# Tuning a minibinder against an E. coli response regulator

The target is a two-component system response regulator from Escherichia coli, possibly just one domain of it.

Target sequence: MVAIEVPALRQRREDIPLLADYFLQRFAERNRKAVKGFTPQAMDLLIHYDWPGNIRELENAVERAVVLLTGEYISERELPLAIASTSIPLVQSQDIQPLVEVEKEVILAALEKTGGNKTEAARQLGITRKTLLAKLSR

The binder is a helical minibinder of 76 residues.

Starting sequence: SKEYYRRRIRRLIRRIIRLLRRTGKLSPYVKNYHIRNLRNVYREISSPSISERQLRRTLRELREVYRSFLAWLASQ

Modelled complex:
């Protein structure tokens, strides 16, 4: 078997978080920025994009994101439009939905998954049963 | 105090990790990356040399990560 050229990233998506983190650390150091990582939704976008420019495109996207970043976490806002536009939802706006409603929706989804078991839903969410009930009664 | 902020950051990290493990909306590769990353943050904030200002910044940033992650999950 001949040593294989680097296969397309879309065929090795499990490597994307490791490669992205590698580039992040290197560019954060070069730019002297205290970058702690990616948000979950940003990494989800990276995993699902097809990367037509393969590793070079990923490297460039991460470098650009580090240059643009003002906080500690790269979000979808720092990613190129081509990558961000593969997002199934347009998560650009959440300014209408208050945080308490978002928490309630997550709690209701957990209850559905646990068949209405409030104790188990609370455990899965990392809160007490008392806290879960308080958030629902709101 | 530094320990006040450490306690709150650790609690928030545990909450985010529990949410990551339970959600079906992220691939295992994304989940594993974030759990590893959050464990690194947990170690970093425990350092005696970290300033209270850095701890406050980290707490603020993690709260935003949590809030935006919740909003994203609700939108899926």

The starting design sits on a patch of helices and loops that includes target K36 to I47 and G71 to Y73, and also reaches target V102 and V106. All structures and effects here come from comparing computed predictions, and none is measured. Each step makes its swaps in the best design so far.

## Step 1: V30→I

Is predicted binding preserved, improved or reduced following V30→I? Greatly reduced. V30, in the binder's second helix, rests against target M43 and I47, and with isoleucine there is no reliable placement of the binder. One extra methyl group may be too much for this spot, and valine stays.

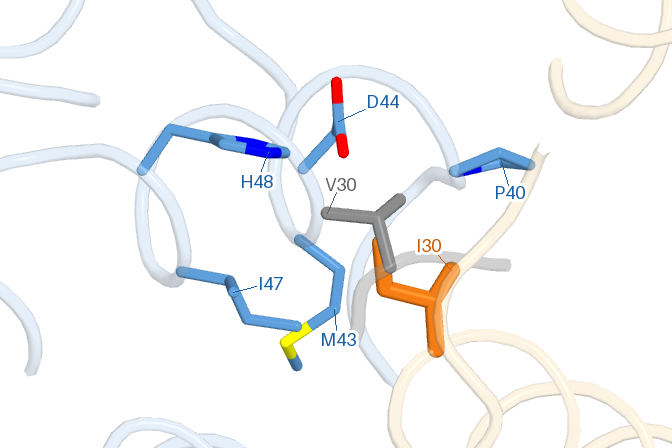
V30→I near target M43, D44 and I47, with the old side chain gray, the new one orange and target residues blue. In every panel, a dashed line is a polar contact in that particular model; a bond that most other predictions lack is treated as absent in the text.

## Step 2: H34→R

With H34→R, is the binder expected to become less sticky? Yes, much less. H34, a turn further along, hydrogen-bonds to the backbone of target F38 and lies against target T39 and P40. The arginine variant finds no dependable position, perhaps because its long, charged side chain cannot fit so close to the backbone. The swap is dropped.

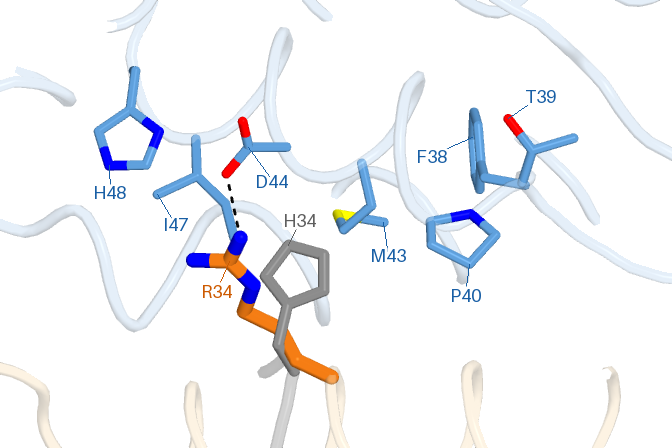
H34→R beside target F38, T39 and P40.

## Step 3: R15→V and L20→Q

What is the likely effect of R15→V with L20→Q? A large loss in predicted binding. In the first helix, R15 only grazes target L125 to I127, while L20 covers target P40. The variant cannot be placed with confidence. Losing that nonpolar cover could matter, but the swaps cannot be separated, and neither is kept.

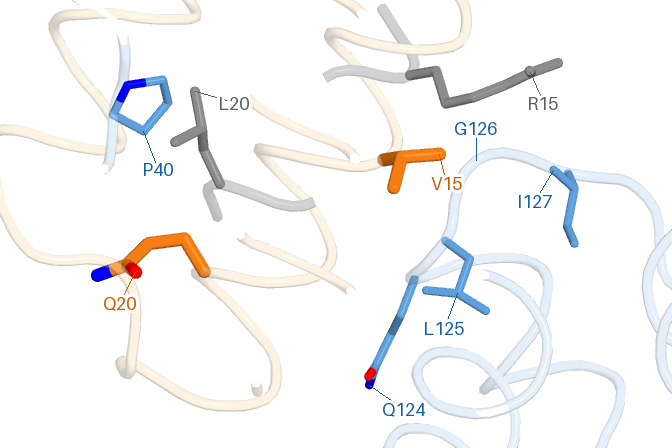
R15→V and L20→Q overlaid on the earlier pose, with target P40 and Q124 to I127.

## Step 4: E61→D and V65→L

What happens to modelled binding with E61→D and V65→L? It gets much weaker. In the third helix, the shorter D61 gives up target G71 and a hydrogen bond to the backbone of target E72, and sits near E72's like charge. L65 reaches beyond target Y73 to T39 and P40. Repulsion or crowding could be responsible, and the pair is discarded.

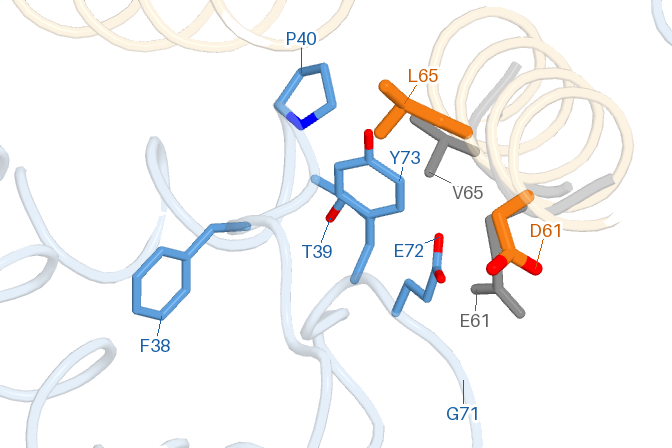
E61→D and V65→L with target T39, P40, E72 and Y73.

## Step 5: R15→I and Q54→R

How is predicted binding affected by R15→I and Q54→R? Very negatively. R15 is marginal to the interface, and Q54, in the third helix, hydrogen-bonds to target E72. Arginine might seem a good partner for that glutamate, yet no convincing complex forms. The contacts do not explain why, and both swaps are dropped.

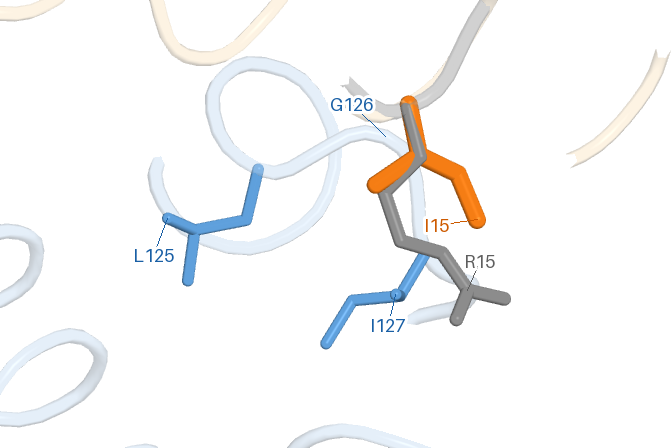
R15→I overlaid on the earlier pose, near target L125, G126 and I127.

## Step 6: L70→R

If L70→R goes into the binder, is the modelled complex more or less stable? More stable. L70, in the third helix, touches target V102 and V106, whereas R70 has no consistent partner and the binder shifts. No new arginine contact explains the gain, so giving up this outlying patch may let the binder settle better. This becomes the best design so far.

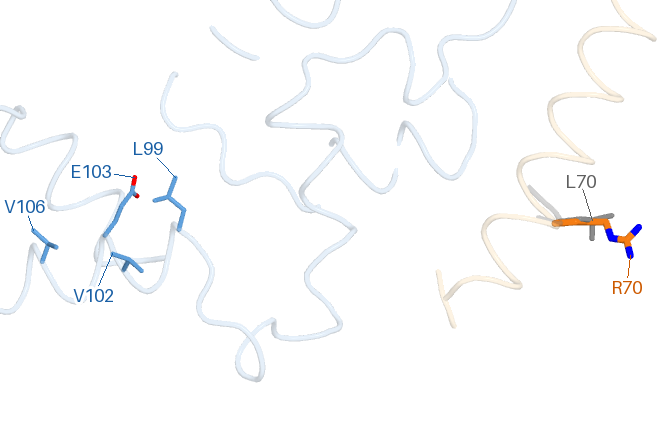
L70→R with target L99, V102, E103 and V106.

## Step 7: L20→Y and E44→N

Do L20→Y and E44→N preserve, improve or reduce predicted binding? They reduce it sharply, leaving the binder's position uncertain. Tyrosine adds bulk where L20 meets target P40, and neutral asparagine cannot reproduce the salt bridge from binder E44 to target K36. Either could hurt, and neither is carried forward.

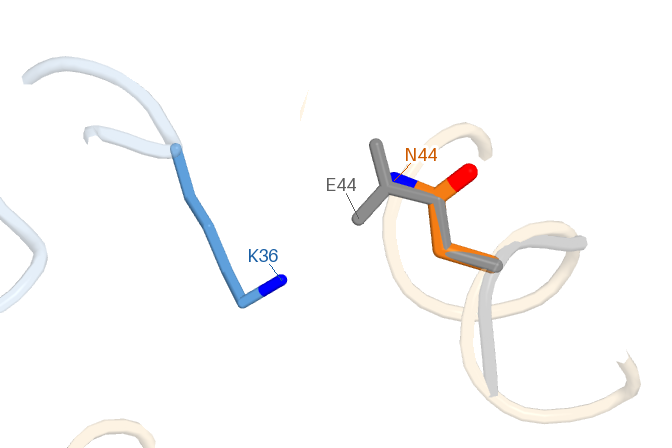
E44→N overlaid on the earlier pose, beside target K36.

## Step 8: Y29→M and V30→S

With Y29→M and V30→S, does the modelled binder become less sticky? No, it becomes stickier. M29 keeps tyrosine's contacts with target E14 and I47 and adds target R13. S30 stays against target M43, lets go of I47 and hydrogen-bonds to target D44.

In the neighboring binder loop, S27 now also hydrogen-bonds to D44, and L26 reaches target P40, though some contacts elsewhere lapse. A small polar residue may let this loop draw closer, but the credit belongs to the pair. Both enter the best design so far.

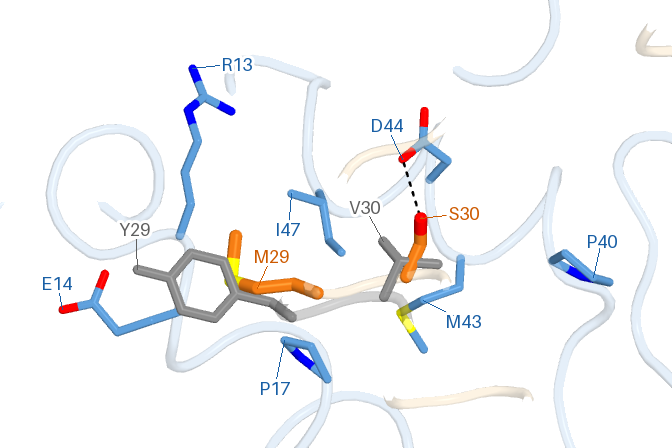
Y29→M and V30→S with target R13, E14, M43, D44 and I47.

## Step 9: M29→W

What is M29→W likely to do? It brings a large predicted loss in binding. Tryptophan touches the same target residues, R13, E14 and I47. Binder S30 loses target M43 and its hydrogen bond to target D44, and binder Y33 loses one to target D21 while regaining target P17. The ring may nudge the helix, though these changes do not establish a cause. Methionine stays.

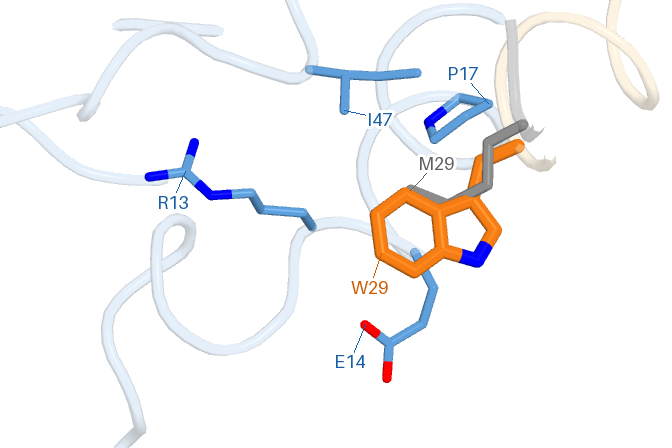
M29→W with target R13, E14, P17 and I47.

## Step 10: M29→W and H34→N

What happens to predicted binding if we go with M29→W and H34→N? It improves. W29 again meets target R13, E14 and I47. N34 keeps only target P40, giving up histidine's backbone hydrogen bond to target F38 and its contacts with T39 and Y73. Binder S30 now hydrogen-bonds to the backbone of target P40 instead of to D44.

Only H34→N separates this variant from step 9, so it makes the difference when tryptophan is present. A smaller residue at 34 may give the helix room to accommodate the ring. The pair becomes part of the best design so far.

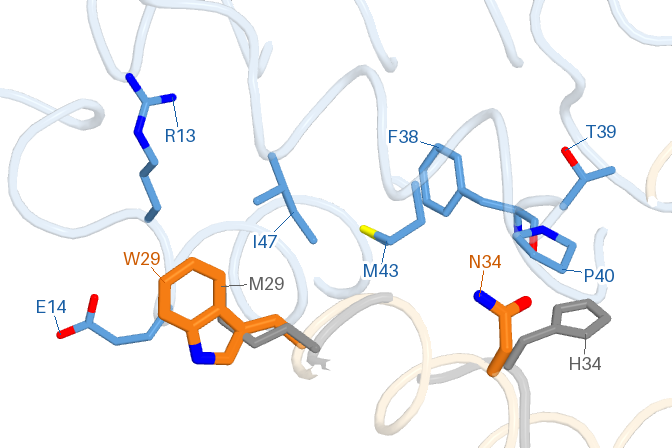
M29→W and H34→N with target R13, E14, F38, P40 and I47.

## Step 11: E61→N and W72→Q

How do E61→N and W72→Q affect modelled binding? Very badly. N61 keeps the backbone hydrogen bond to target E72 but no longer reaches target G71. Q72 still touches target Q41, though with less surface to offer than tryptophan, and binder S68 loses its hydrogen bond to Q41. A looser hold there is one possible cause. The pair is rejected.

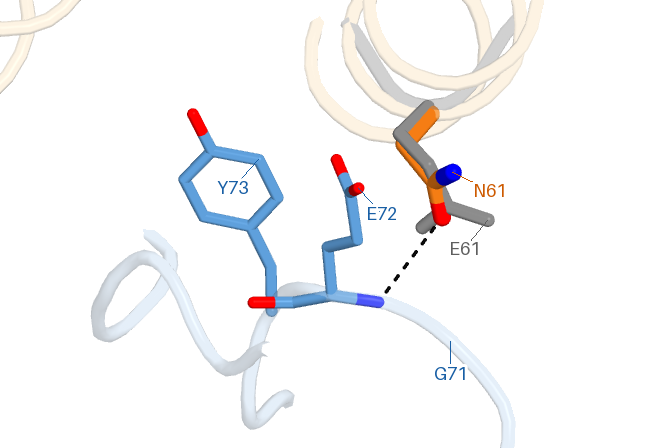
E61→N near target G71, E72 and Y73, with the old binder overlaid on the new pose.

## Step 12: L26→Q and S68→M

With L26→Q and S68→M, is the predicted complex more or less stable? Far less stable. L26 lies against target P40 and D44, while Q26 holds on to nothing consistently. M68 cannot make serine's hydrogen bond to target Q41 and meets target L125 and I127 in a different pose. Losing both anchors may dislodge the binder, and neither swap is kept.

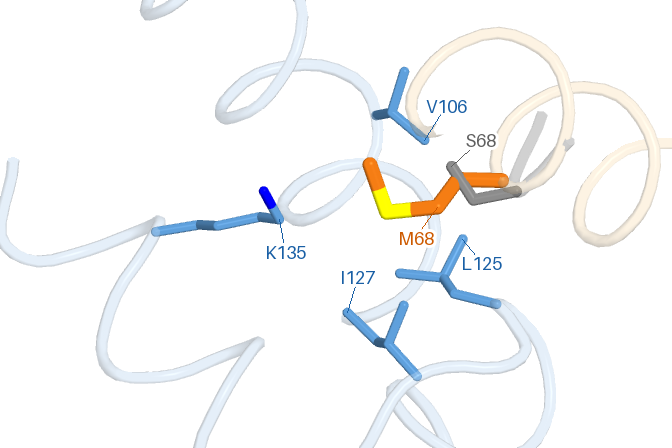
S68→M near target V106, L125 and I127, with the old binder overlaid on the new pose.

## Step 13: Y33→F and F69→L

Is computed binding preserved, improved or reduced after Y33→F and F69→L? Reduced. F33 keeps tyrosine's place among target P17, D21, F38 and M43 but lacks the hydroxyl that bonds to F38's backbone. L69 still touches target P40. The missing bond is a plausible cause, although the smaller leucine may contribute. Both are set aside.

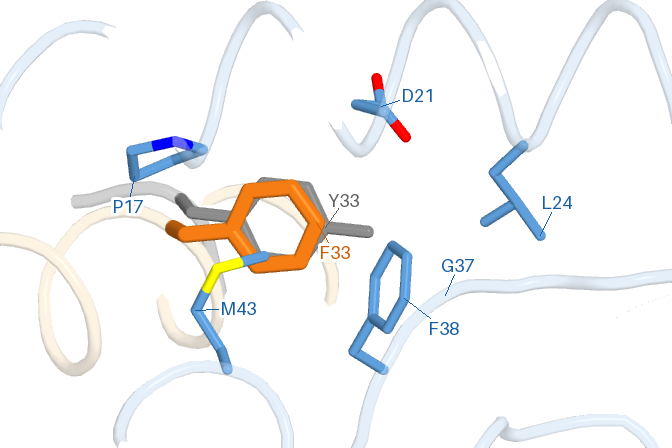
Y33→F among target P17, D21, F38 and M43.

## Step 14: Y33→V and L62→V

Do Y33→V and L62→V make the binder less sticky in the prediction? Yes, much less. V33 touches target P17, L18 and D21 but loses F38 and M43, and V62 hardly reaches target Y73. Binder S27 and S30 lose their hold on target D44, despite new polar contacts with target D21. The valines seem too short to fill these spaces and are dropped.

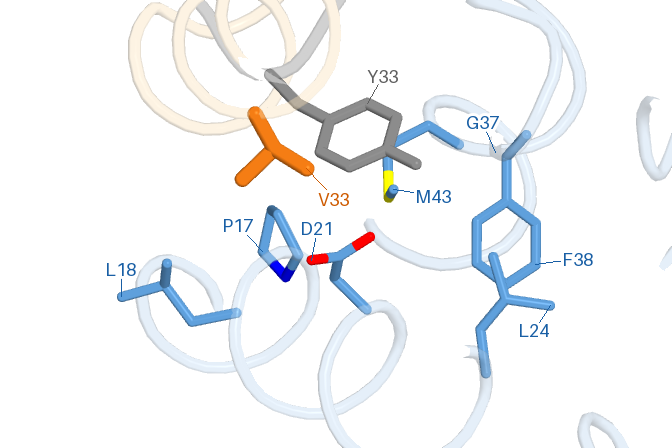
Y33→V with target P17, L18, D21, F38 and M43.

## Step 15: E61→D

What is the likely effect of E61→D alone? No real change in predicted binding. D61 loses target G71 and sits near the like charge of target E72, but keeps the backbone hydrogen bond to E72 and the contact with target Y73. This casts suspicion on V65→L in step 4, although the surrounding design has since changed. With nothing gained, glutamate stays.

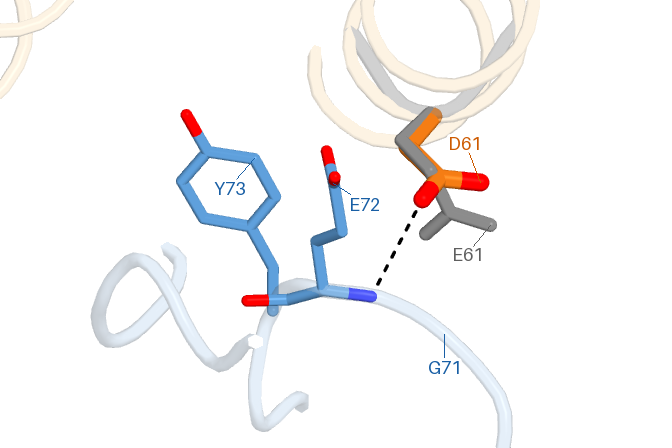
E61→D near target G71, E72 and Y73, with the old binder overlaid on the new pose.

## Step 16: S30→L and S68→T

What happens to expected binding with S30→L and S68→T? It weakens greatly, and no trustworthy pose emerges. Leucine cannot make S30's side-chain hydrogen bond to the backbone of target P40, and threonine adds a methyl where S68 bonds to target Q41. Crowding at 30 would agree with step 1, but this pair cannot prove it. Both serines remain.

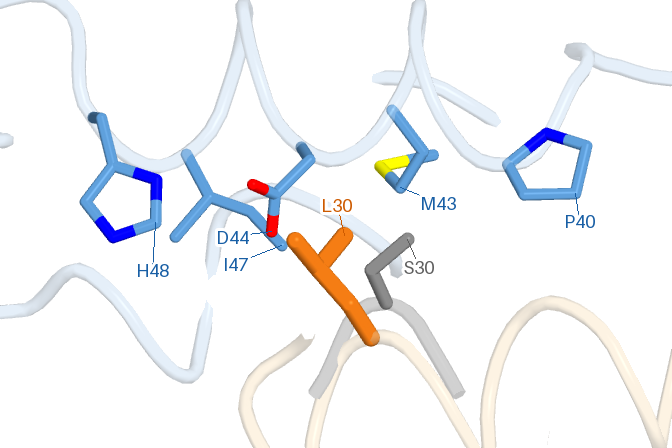
S30→L overlaid on the earlier pose, with target P40, M43, D44 and I47.

## Step 17: N34→D

How is predicted binding affected by N34→D? It falls steeply. D34 still touches target P40, but binder L26 loses that proline and binder S27 loses its hydrogen bonds to target D44. Since the size hardly changes, the negative charge is the likely problem, perhaps because of nearby backbone carbonyls. Asparagine stays.

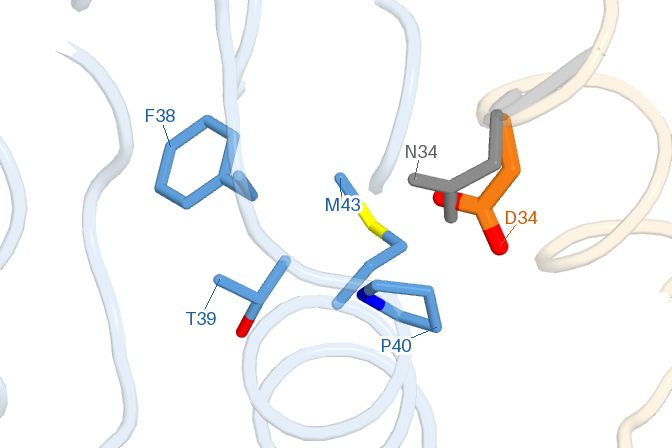
N34→D near target F38, T39 and P40, with the old binder overlaid on the new pose.

## Step 18: L26→M and S30→F

Would L26→M and S30→F make the modelled complex more or less stable? Much less stable, with no well-defined binding position. Both original residues lie against target P40 and D44. Methionine is a mild change, so the large ring at 30 is the stronger suspect, though it is not tested alone. Neither swap is adopted.

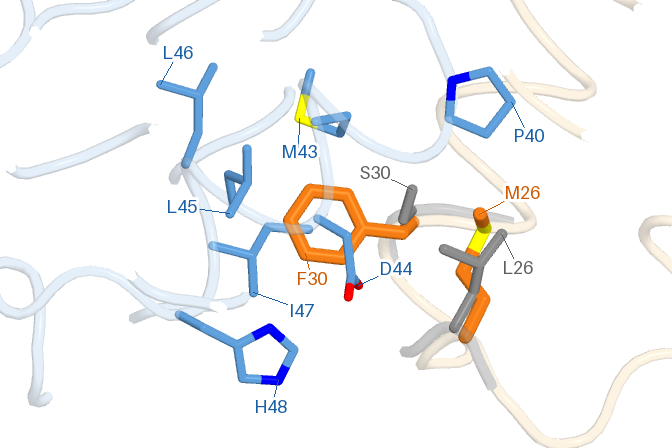
L26→M and S30→F overlaid on the earlier pose, with target P40, M43, D44 and I47.

## Step 19: F69→W

Does F69→W preserve, improve or reduce predicted binding? It reduces it. Tryptophan touches target P40 as phenylalanine does, but the binder shifts, bringing its E61 near the like charge of target E72. The larger ring may push the third helix out of place, and phenylalanine is retained.

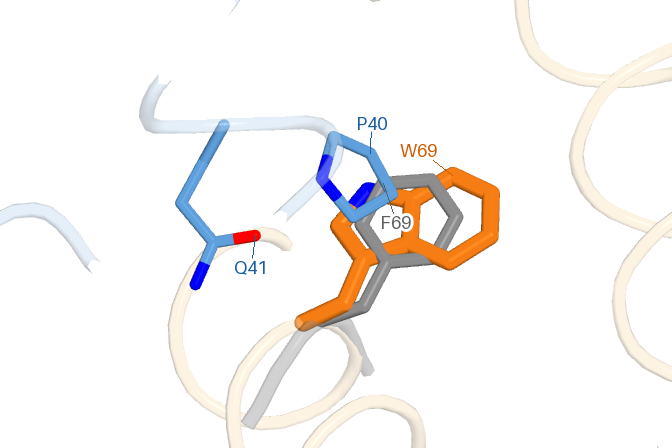
F69→W near target P40 and Q41, with the old binder overlaid on the new pose.

## What this target wants

The best design overall comes from step 10 and differs from the start by Y29→W, V30→S, H34→N and L70→R. Its interface is confidently modelled, and its predicted binding is far better.

Final sequence: SKEYYRRRIRRLIRRIIRLLRRTGKLSPWSKNYNIRNLRNVYREISSPSISERQLRRTLRELREVYRSFRAWLASQ

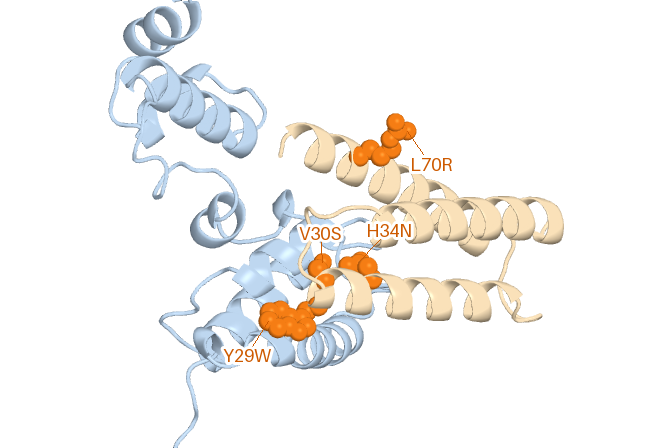
The final complex, with the target pale blue, the binder pale orange and side chains that differ from the start shown as orange spheres.

The predictions favor a close fit around target P40, with nonpolar cover from binder L20, L26 and F69. Beside it they favor small, neutral, polar side chains: binder S27 bonding to target D44, S30 bonding to the P40 backbone, and N34. Tryptophan at 29, against target R13, E14 and I47, is favored only alongside N34. Binder Y33 supplies both a ring for target P17 and M43 and a hydroxyl for the F38 backbone.

Further out, the favored design pairs binder E44 with target K36 and binder R57 with target E72. Binder L62 and V65 rest on target Y73, while S68 and W72 hold target Q41, though most evidence here comes from paired swaps. Position 61 accepts either acidic residue, and arginine is preferred to leucine at 70.

The predictions argue against anything larger than valine at 30, a charge at 34, tryptophan at 69, and tryptophan at 29 while histidine remains at 34.